User: The target is a MIP18 family-like domain-containing protein from Bacteria candidate phyla.

Target sequence: MNELQHKIEQALQTVYDPDFPVVDIYTLGLIYDITIEEQKIKVTMSFTTPACPMADYLIASVEGAVRLVAPEYEIAVEVTFDPMWNPRMIRDQDLQRMFE

Starting nanobody, numbered sequentially along the chain: EVQLVESGGGLVQPGGSLTLSCAASGFTFSIYIMAWYRQAPGKKRELVAGINSRGNTLYADSVKGRFTISRDNAKNSVYLQMNSLRAEDTAVYYCAAWVIDYDYGKYTFYWGQGTLVTVSS

The predicted pose of the binder on its target:
Amino acid sequence: MNELQHKIEQALQTVYDPDFPVVDIYTLGLIYDITIEEQKIKVTMSFTTPACPMADYLIASVEGAVRLVAPEYEIAVEVTFDPMWNPRMIRDQDLQRMFE
Amino acid sequence: EVQLVESGGGLVQPGGSLTLSCAASGFTFSIYIMAWYRQAPGKKRELVAGINSRGNTLYADSVKGRFTISRDNAKNSVYLQMNSLRAEDTAVYYCAAWVIDYDYGKYTFYWGQGTLVTVSS
Repeated sequence: MNELQHKIEQALQTVYDPDFPVVDIYTLGLIYDITIEEQKIKVTMSFTTPACPMADYLIASVEGAVRLVAPEYEIAVEVTFDPMWNPRMIRDQDLQRMFE
Repeated sequence: EVQLVESGGGLVQPGGSLTLSCAASGFTFSIYIMAWYRQAPGKKRELVAGINSRGNTLYADSVKGRFTISRDNAKNSVYLQMNSLRAEDTAVYYCAAWVIDYDYGKYTFYWGQGTLVTVSS
């Protein structure tokens, strides 16, 4: 399962927010949790703003990226704003410093 | 009205060099993160380099050591020096400006029109 989680993380690095195309959403820190059960994967994610007009597009893109590497799993995407996204969640130290 | 106007694109041989320029107007240039993106045919637009208001830089792994971003706040301009060019660097290069307003949970992002760089193989 650690290998599958790594594959999912890599797949999510191909997903971009068209309204905030700085980097992929995984590197940006929008993926809060990935839970893998026997036949189900739950991805917990957020957006840079609660009023994201591209929310449905991004949810579908996350689901699609996970399905490509885990086609036999039931996939659920959950959105949360607890906590609210902030620049300290960015996974790239050089990019995070751009927000200082 | 915000404008970002790129220049300096063209045809170059592999191993060659080009300097791209972007002139900005219509916003407070000194507080924005300035960046260069590129888009090759059939591919997604990708970040190439960025520079913040304090001069901190970042680069895509594919261009580290070959490209240098710089800014001149007095001229409201950002530059991309591209050296050791390769065929895979062929793309339309876009100047971009962005900032996040944390008080309102909003961000501002502007694109230029793009300038074509072709590296013949």

Expert: All structures and all gains or losses in binding are computed predictions, with no measurement to confirm them.

User: What does N52M do in the binder's CDR2?

Expert: N52 hydrogen-bonds to the backbone of target R97 and rests against target M98. The substitution is predicted to weaken binding, so the starting design stays. No reliable pose emerges, but methionine's side chain cannot supply that hydrogen bond, a plausible cost.

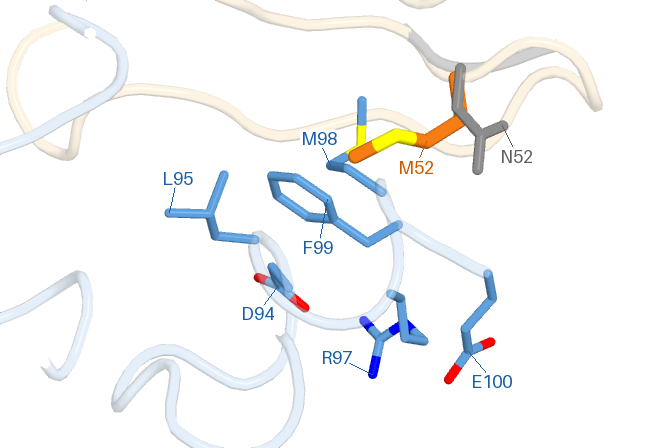
N52M is overlaid on the earlier pose near target R97 and M98, with the old side chain gray, the new one orange and target residues blue. The close-ups each come from a single predicted structure, whose polar contacts are dashed; the text counts only contacts that most of the models share.

User: What about N52T/R54K?

Expert: This replaces the same asparagine along with R54, which grazes target E100. Predicted affinity is lower than for the start, and the binder cannot be placed with confidence. Threonine may not reach the target backbone as asparagine does, though either substitution could be responsible.

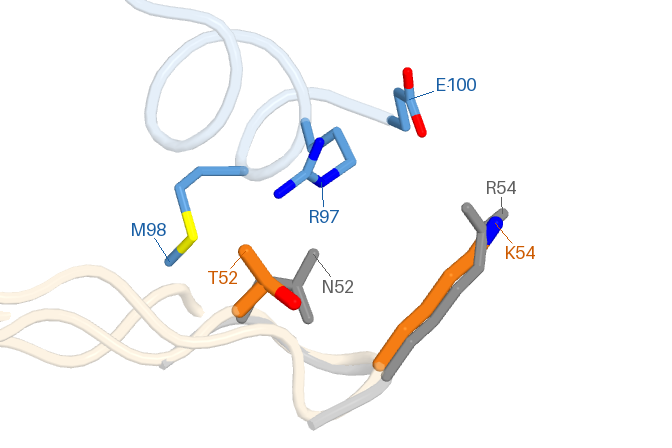
N52T/R54K is overlaid on the earlier pose beside target R97, M98 and E100.

User: And T108L in CDR3?

Expert: T108 makes no consistent contact with the target. The variant is a better predicted binder and becomes the best design so far. L108 only brushes target F20, but other binder residues shift: I33 meets target F99, Y37 hydrogen-bonds to the backbone of target V22, Y107 trades target D19 for W85, and Y102 leaves target P87. The benefit may come indirectly, from how the loop settles.

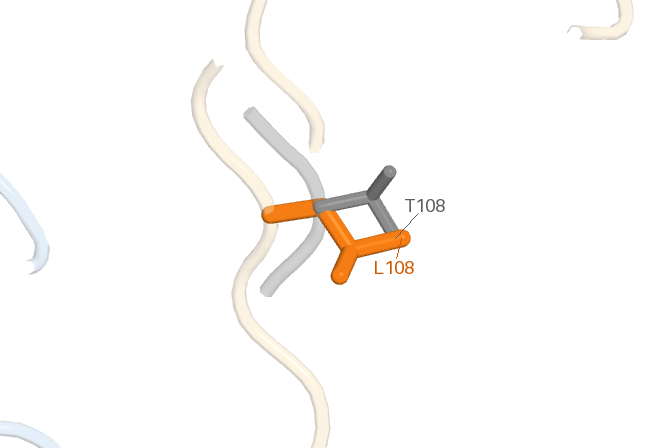
T108L is shown with no target residue near enough to draw.

User: With L108 in place, how does W98V fare?

Expert: W98, in CDR3, lies against target F20, V22 and F99. Predicted affinity is much lower with valine. The modelled pose is uncertain, but such a small side chain probably cannot span the hydrophobic surface that the indole ring covers.

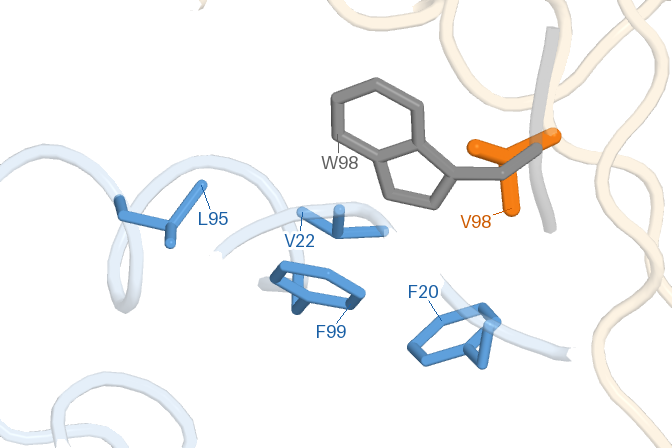
W98V is superimposed on the earlier pose among target F20, V22, L95 and F99.

User: What happens with Y104I?

Expert: Y104, also in CDR3, has no lasting target contact. The substitution is computed to be strongly unfavorable and leaves no dependable pose. The contacts do not explain this; perhaps the tyrosine supports the loop's shape.

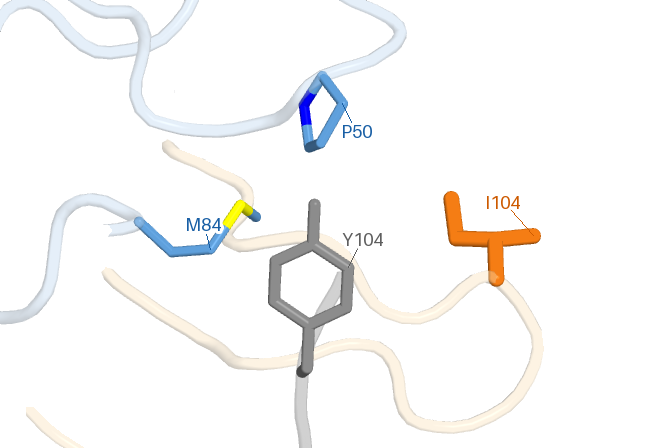
Y104I is overlaid on the earlier pose near target P50 and M84.

User: How about F109Y?

Expert: This CDR3 phenylalanine sits against target P21 and V22. Tyrosine gives a far poorer predicted binder, with no trustworthy placement. It adds only a hydroxyl, which suggests that this nonpolar spot tolerates extra polarity or length poorly.

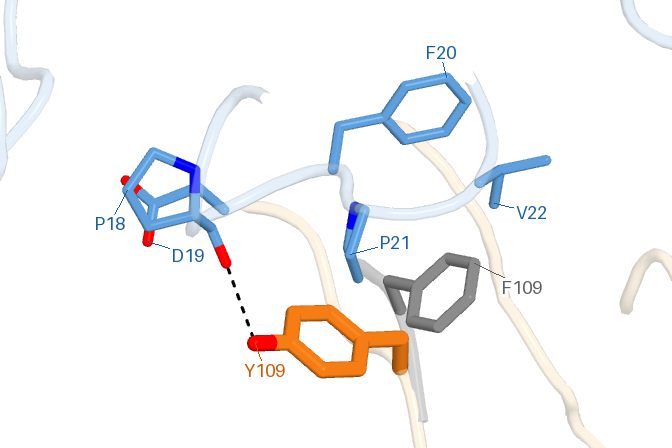
F109Y appears beside target F20, P21 and V22.

User: What does N56R change?

Expert: N56, in CDR2, makes only light contact with target M98. Arginine is predicted to strengthen binding and joins L108 in the best design so far. R56 lies along target R97 and M98. It brings a positive charge near that of R97, so the added packing of its long side chain presumably outweighs the repulsion.

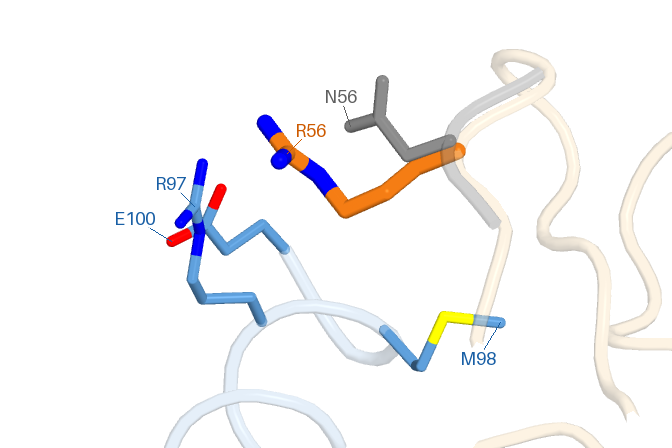
N56R is shown with target R97, M98 and E100.

User: And G50S in the same loop?

Expert: G50 just reaches target M98. Predicted affinity is far lower with serine, and the pose is unreliable. There may be no room for a side chain here, or the binder's backbone may need glycine's flexibility.

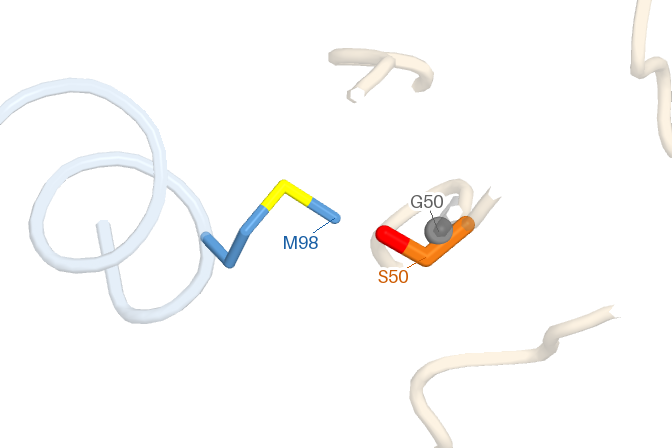
G50S appears next to target M98.

User: What comes of R54K/L58D?

Expert: In CDR2, R54 grazes target E100, while L58 nestles against target D94, L95 and M98. The pair is predicted to weaken binding greatly. K54 keeps the light touch on E100. D58 still meets target D94 and M98, but loses L95 and puts a negative charge near target D92 and D94. Repulsion and lost hydrophobic contact are likely causes, although L58D is not tested alone.

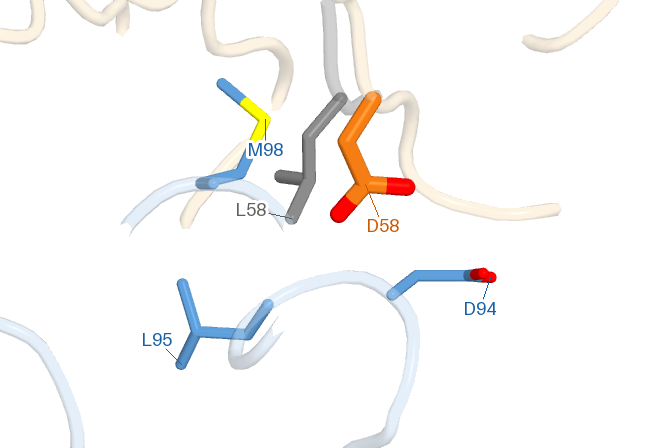
L58D is shown against target D94, L95 and M98.

User: How does V99T/I100Q compare?

Expert: In CDR3, V99 brushes target F20, and I100 contacts target F20, W85, P87 and F99. The variant is a far better predicted binder, so both substitutions enter the best design so far. T99 touches the target only lightly. Q100 keeps target F99 and hydrogen-bonds to the backbone of target E100. Binder Y107 gains target P87 and F99 while leaving T48, and binder K106 meets target T49. The new hydrogen bond and repacking may explain the gain, but neither substitution can take sole credit.

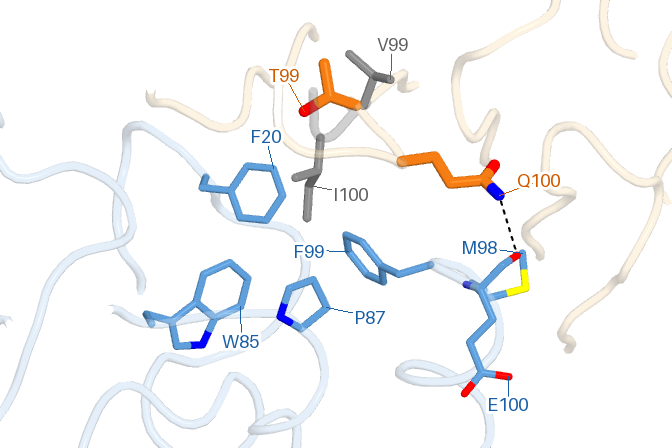
V99T/I100Q is shown with target F20, W85, P87, F99 and E100.

User: On that design, what does F109H do?

Expert: F109 now rests on target F20, P21 and V22. Histidine is computed to be highly unfavorable. It keeps those partners, and binder W98 even gains target L95, so the problem is probably chemical: a smaller, more polar ring suits this hydrophobic patch less well.

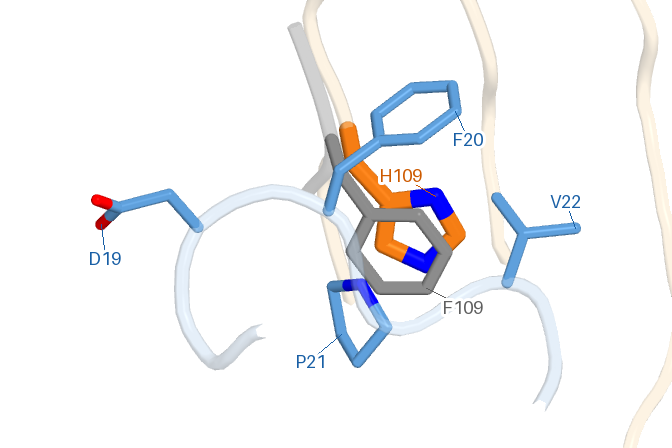
F109H appears with target D19, F20, P21 and V22.

User: What about I33V in CDR1?

Expert: I33 leans on target M98 and F99. Predicted affinity is about the same, and I33 is retained. Valine, one carbon smaller, keeps M98 but loses F99, suggesting that this particular contact adds little.

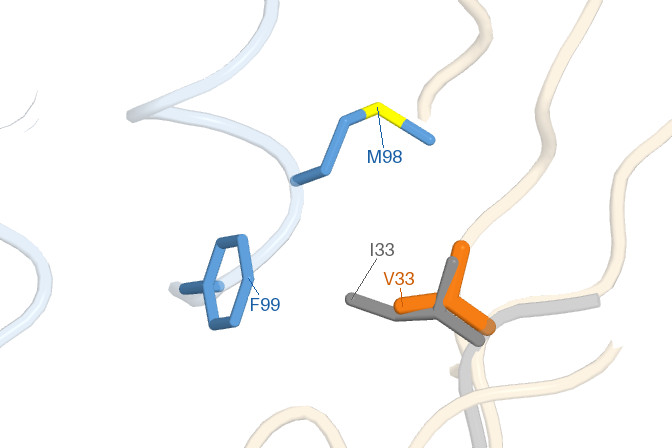
I33V is shown beside target M98 and F99.

User: And G105H?

Expert: G105, in CDR3, hydrogen-bonds through its backbone to target T49. The substitution is computed to be roughly neutral and is not carried forward. H105 makes the same bond, which likely explains the tolerance, since that bond needs no particular side chain.

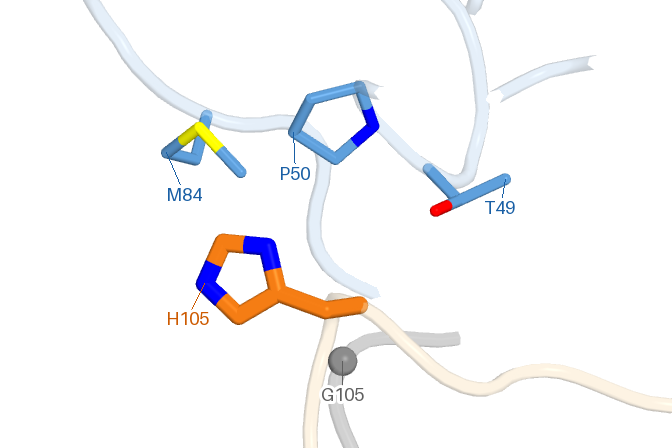
G105H appears near target T49, P50 and M84.

User: How does T57Q/Q100I fare?

Expert: T57, in CDR2, skims target M98, while Q100 contacts target F99 and bonds to the backbone of target E100. The variant is a poorer predicted binder. Q57 still skims M98, and I100 keeps F99 without the hydrogen bond. Binder Y107 swaps target F99 for T48, and binder K106 loses target T49. This points toward a useful role for glutamine at 100, though T57Q may contribute.

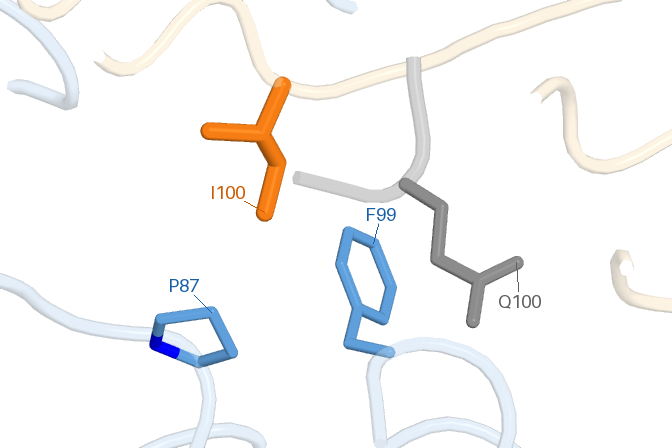
Q100I is shown near target P87 and F99, with the old binder overlaid on the new pose.

User: What happens with Y107V?

Expert: This CDR3 tyrosine sits among target F20, W85, P87 and F99. Valine is predicted to weaken binding sharply. It reaches only F20 and W85, and binder Q100 loses its hydrogen bond to target E100. The large ring probably both fills this hydrophobic site and helps position the glutamine.

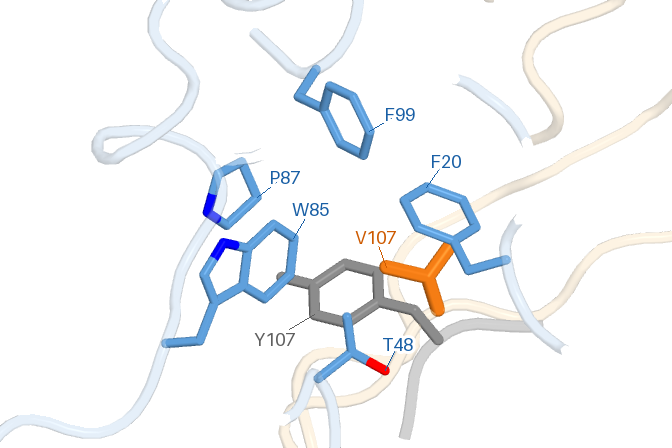
Y107V is shown among target F20, W85, P87 and F99.

User: And its neighbor, K106S?

Expert: K106 rests against target T49. Predicted binding is essentially unchanged, so lysine stays. Serine also contacts T49, implying that neither lysine's length nor its charge matters much here.

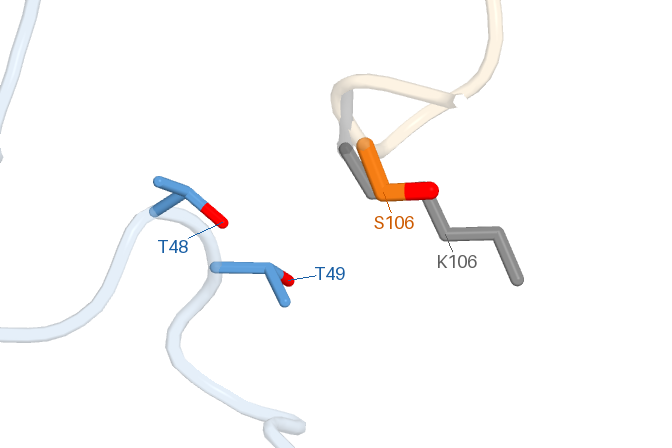
K106S appears beside target T48 and T49.

User: What does R54S/F109T do?

Expert: R54 lightly touches target E100, and F109 covers target F20, P21 and V22. Predicted affinity is much lower. S54 has no stable contact, T109 merely grazes target D19, F20 and P21, and binder Y37 no longer packs against target V22. The two effects cannot be separated, but losing the phenyl ring is the likelier cause, given the other variants at 109.

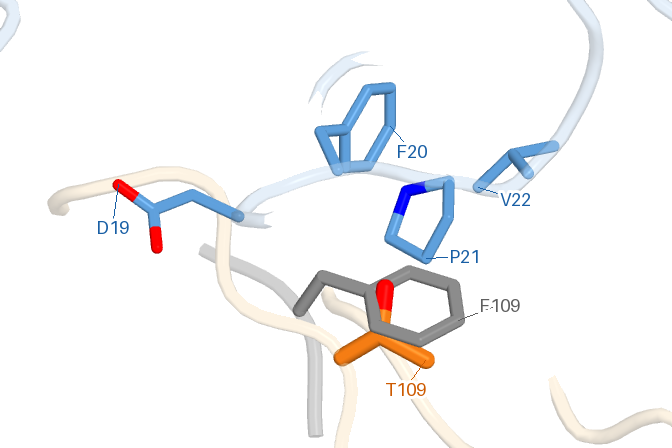
F109T is shown with target D19, F20, P21 and V22.

User: How about T57I?

Expert: T57 has only glancing contact with target M98. The variant is a comparable predicted binder and is not adopted. I57 makes the same light contact, while binder K106 loses target T49. Position 57 seems too peripheral for extra hydrophobicity to help.

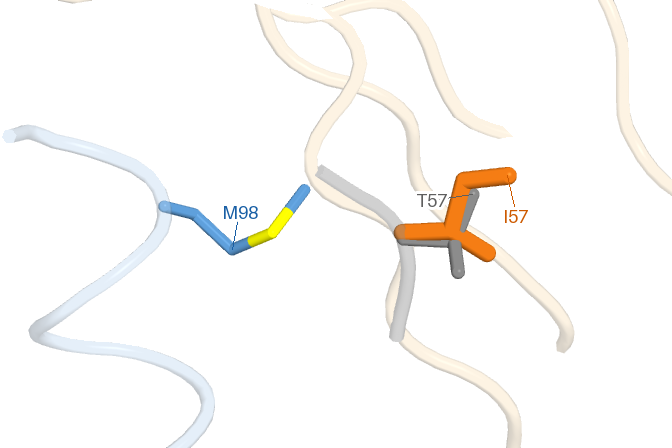
T57I appears next to target M98.

User: And T99R?

Expert: Binder T99 brushes target F20 and F99. Arginine is computed to be unfavorable, so threonine remains. R99 grazes only target F99. Binder Y102 replaces Y107 on target P87, binder Y104 gains target M84, and binder K106 leaves target T49. The bulky, charged side chain may push CDR3 into a less suitable arrangement.

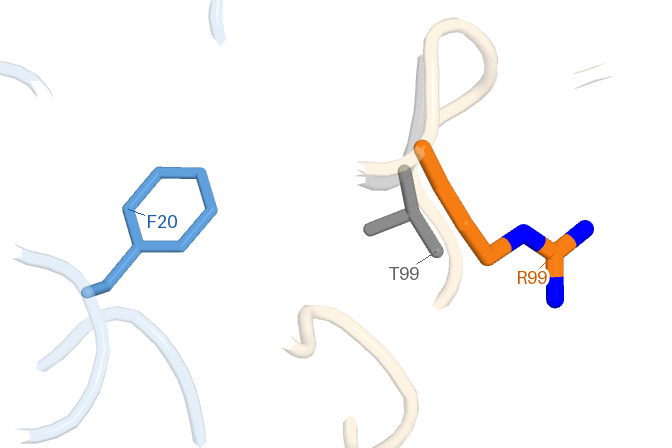
T99R is shown near target F20.

User: Which design comes out best overall?

Expert: It carries N56R/V99T/I100Q/T108L and is a far better predicted binder than the start, with a confidently modelled interface.

Final sequence: EVQLVESGGGLVQPGGSLTLSCAASGFTFSIYIMAWYRQAPGKKRELVAGINSRGRTLYADSVKGRFTISRDNAKNSVYLQMNSLRAEDTAVYYCAAWTQDYDYGKYLFYWGQGTLVTVSS

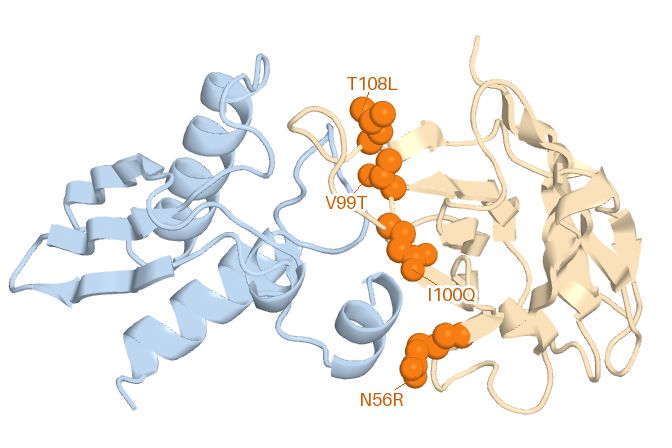
The final complex shows the target in pale blue and the binder in pale orange, with side chains that differ from the start as orange spheres.

User: What does this target want from a binder?

Expert: The predictions favor large aromatic side chains over the target's hydrophobic F20, P21, V22, W85, P87 and F99. Binder W98, Y107 and F109 fill that role, with framework Y37 and W111 alongside. Around target M98, they favor aliphatic residues at binder 33 and 58, a long arginine at 56 and glycine at 50. The amides of binder N52 and Q100 hydrogen-bond to the target backbone, at M98 and E100 in the final model. Q100 is favored together with T99, and L108 appears to help indirectly.

The predictions argue against shrinking the aromatics, adding polarity at binder 109, placing arginine at 99 or, probably, bringing an acid near target D92 and D94. Binder Y104 is best kept despite its lack of steady contact, whereas I33V, T57I, G105H and K106S each leave predicted affinity about the same.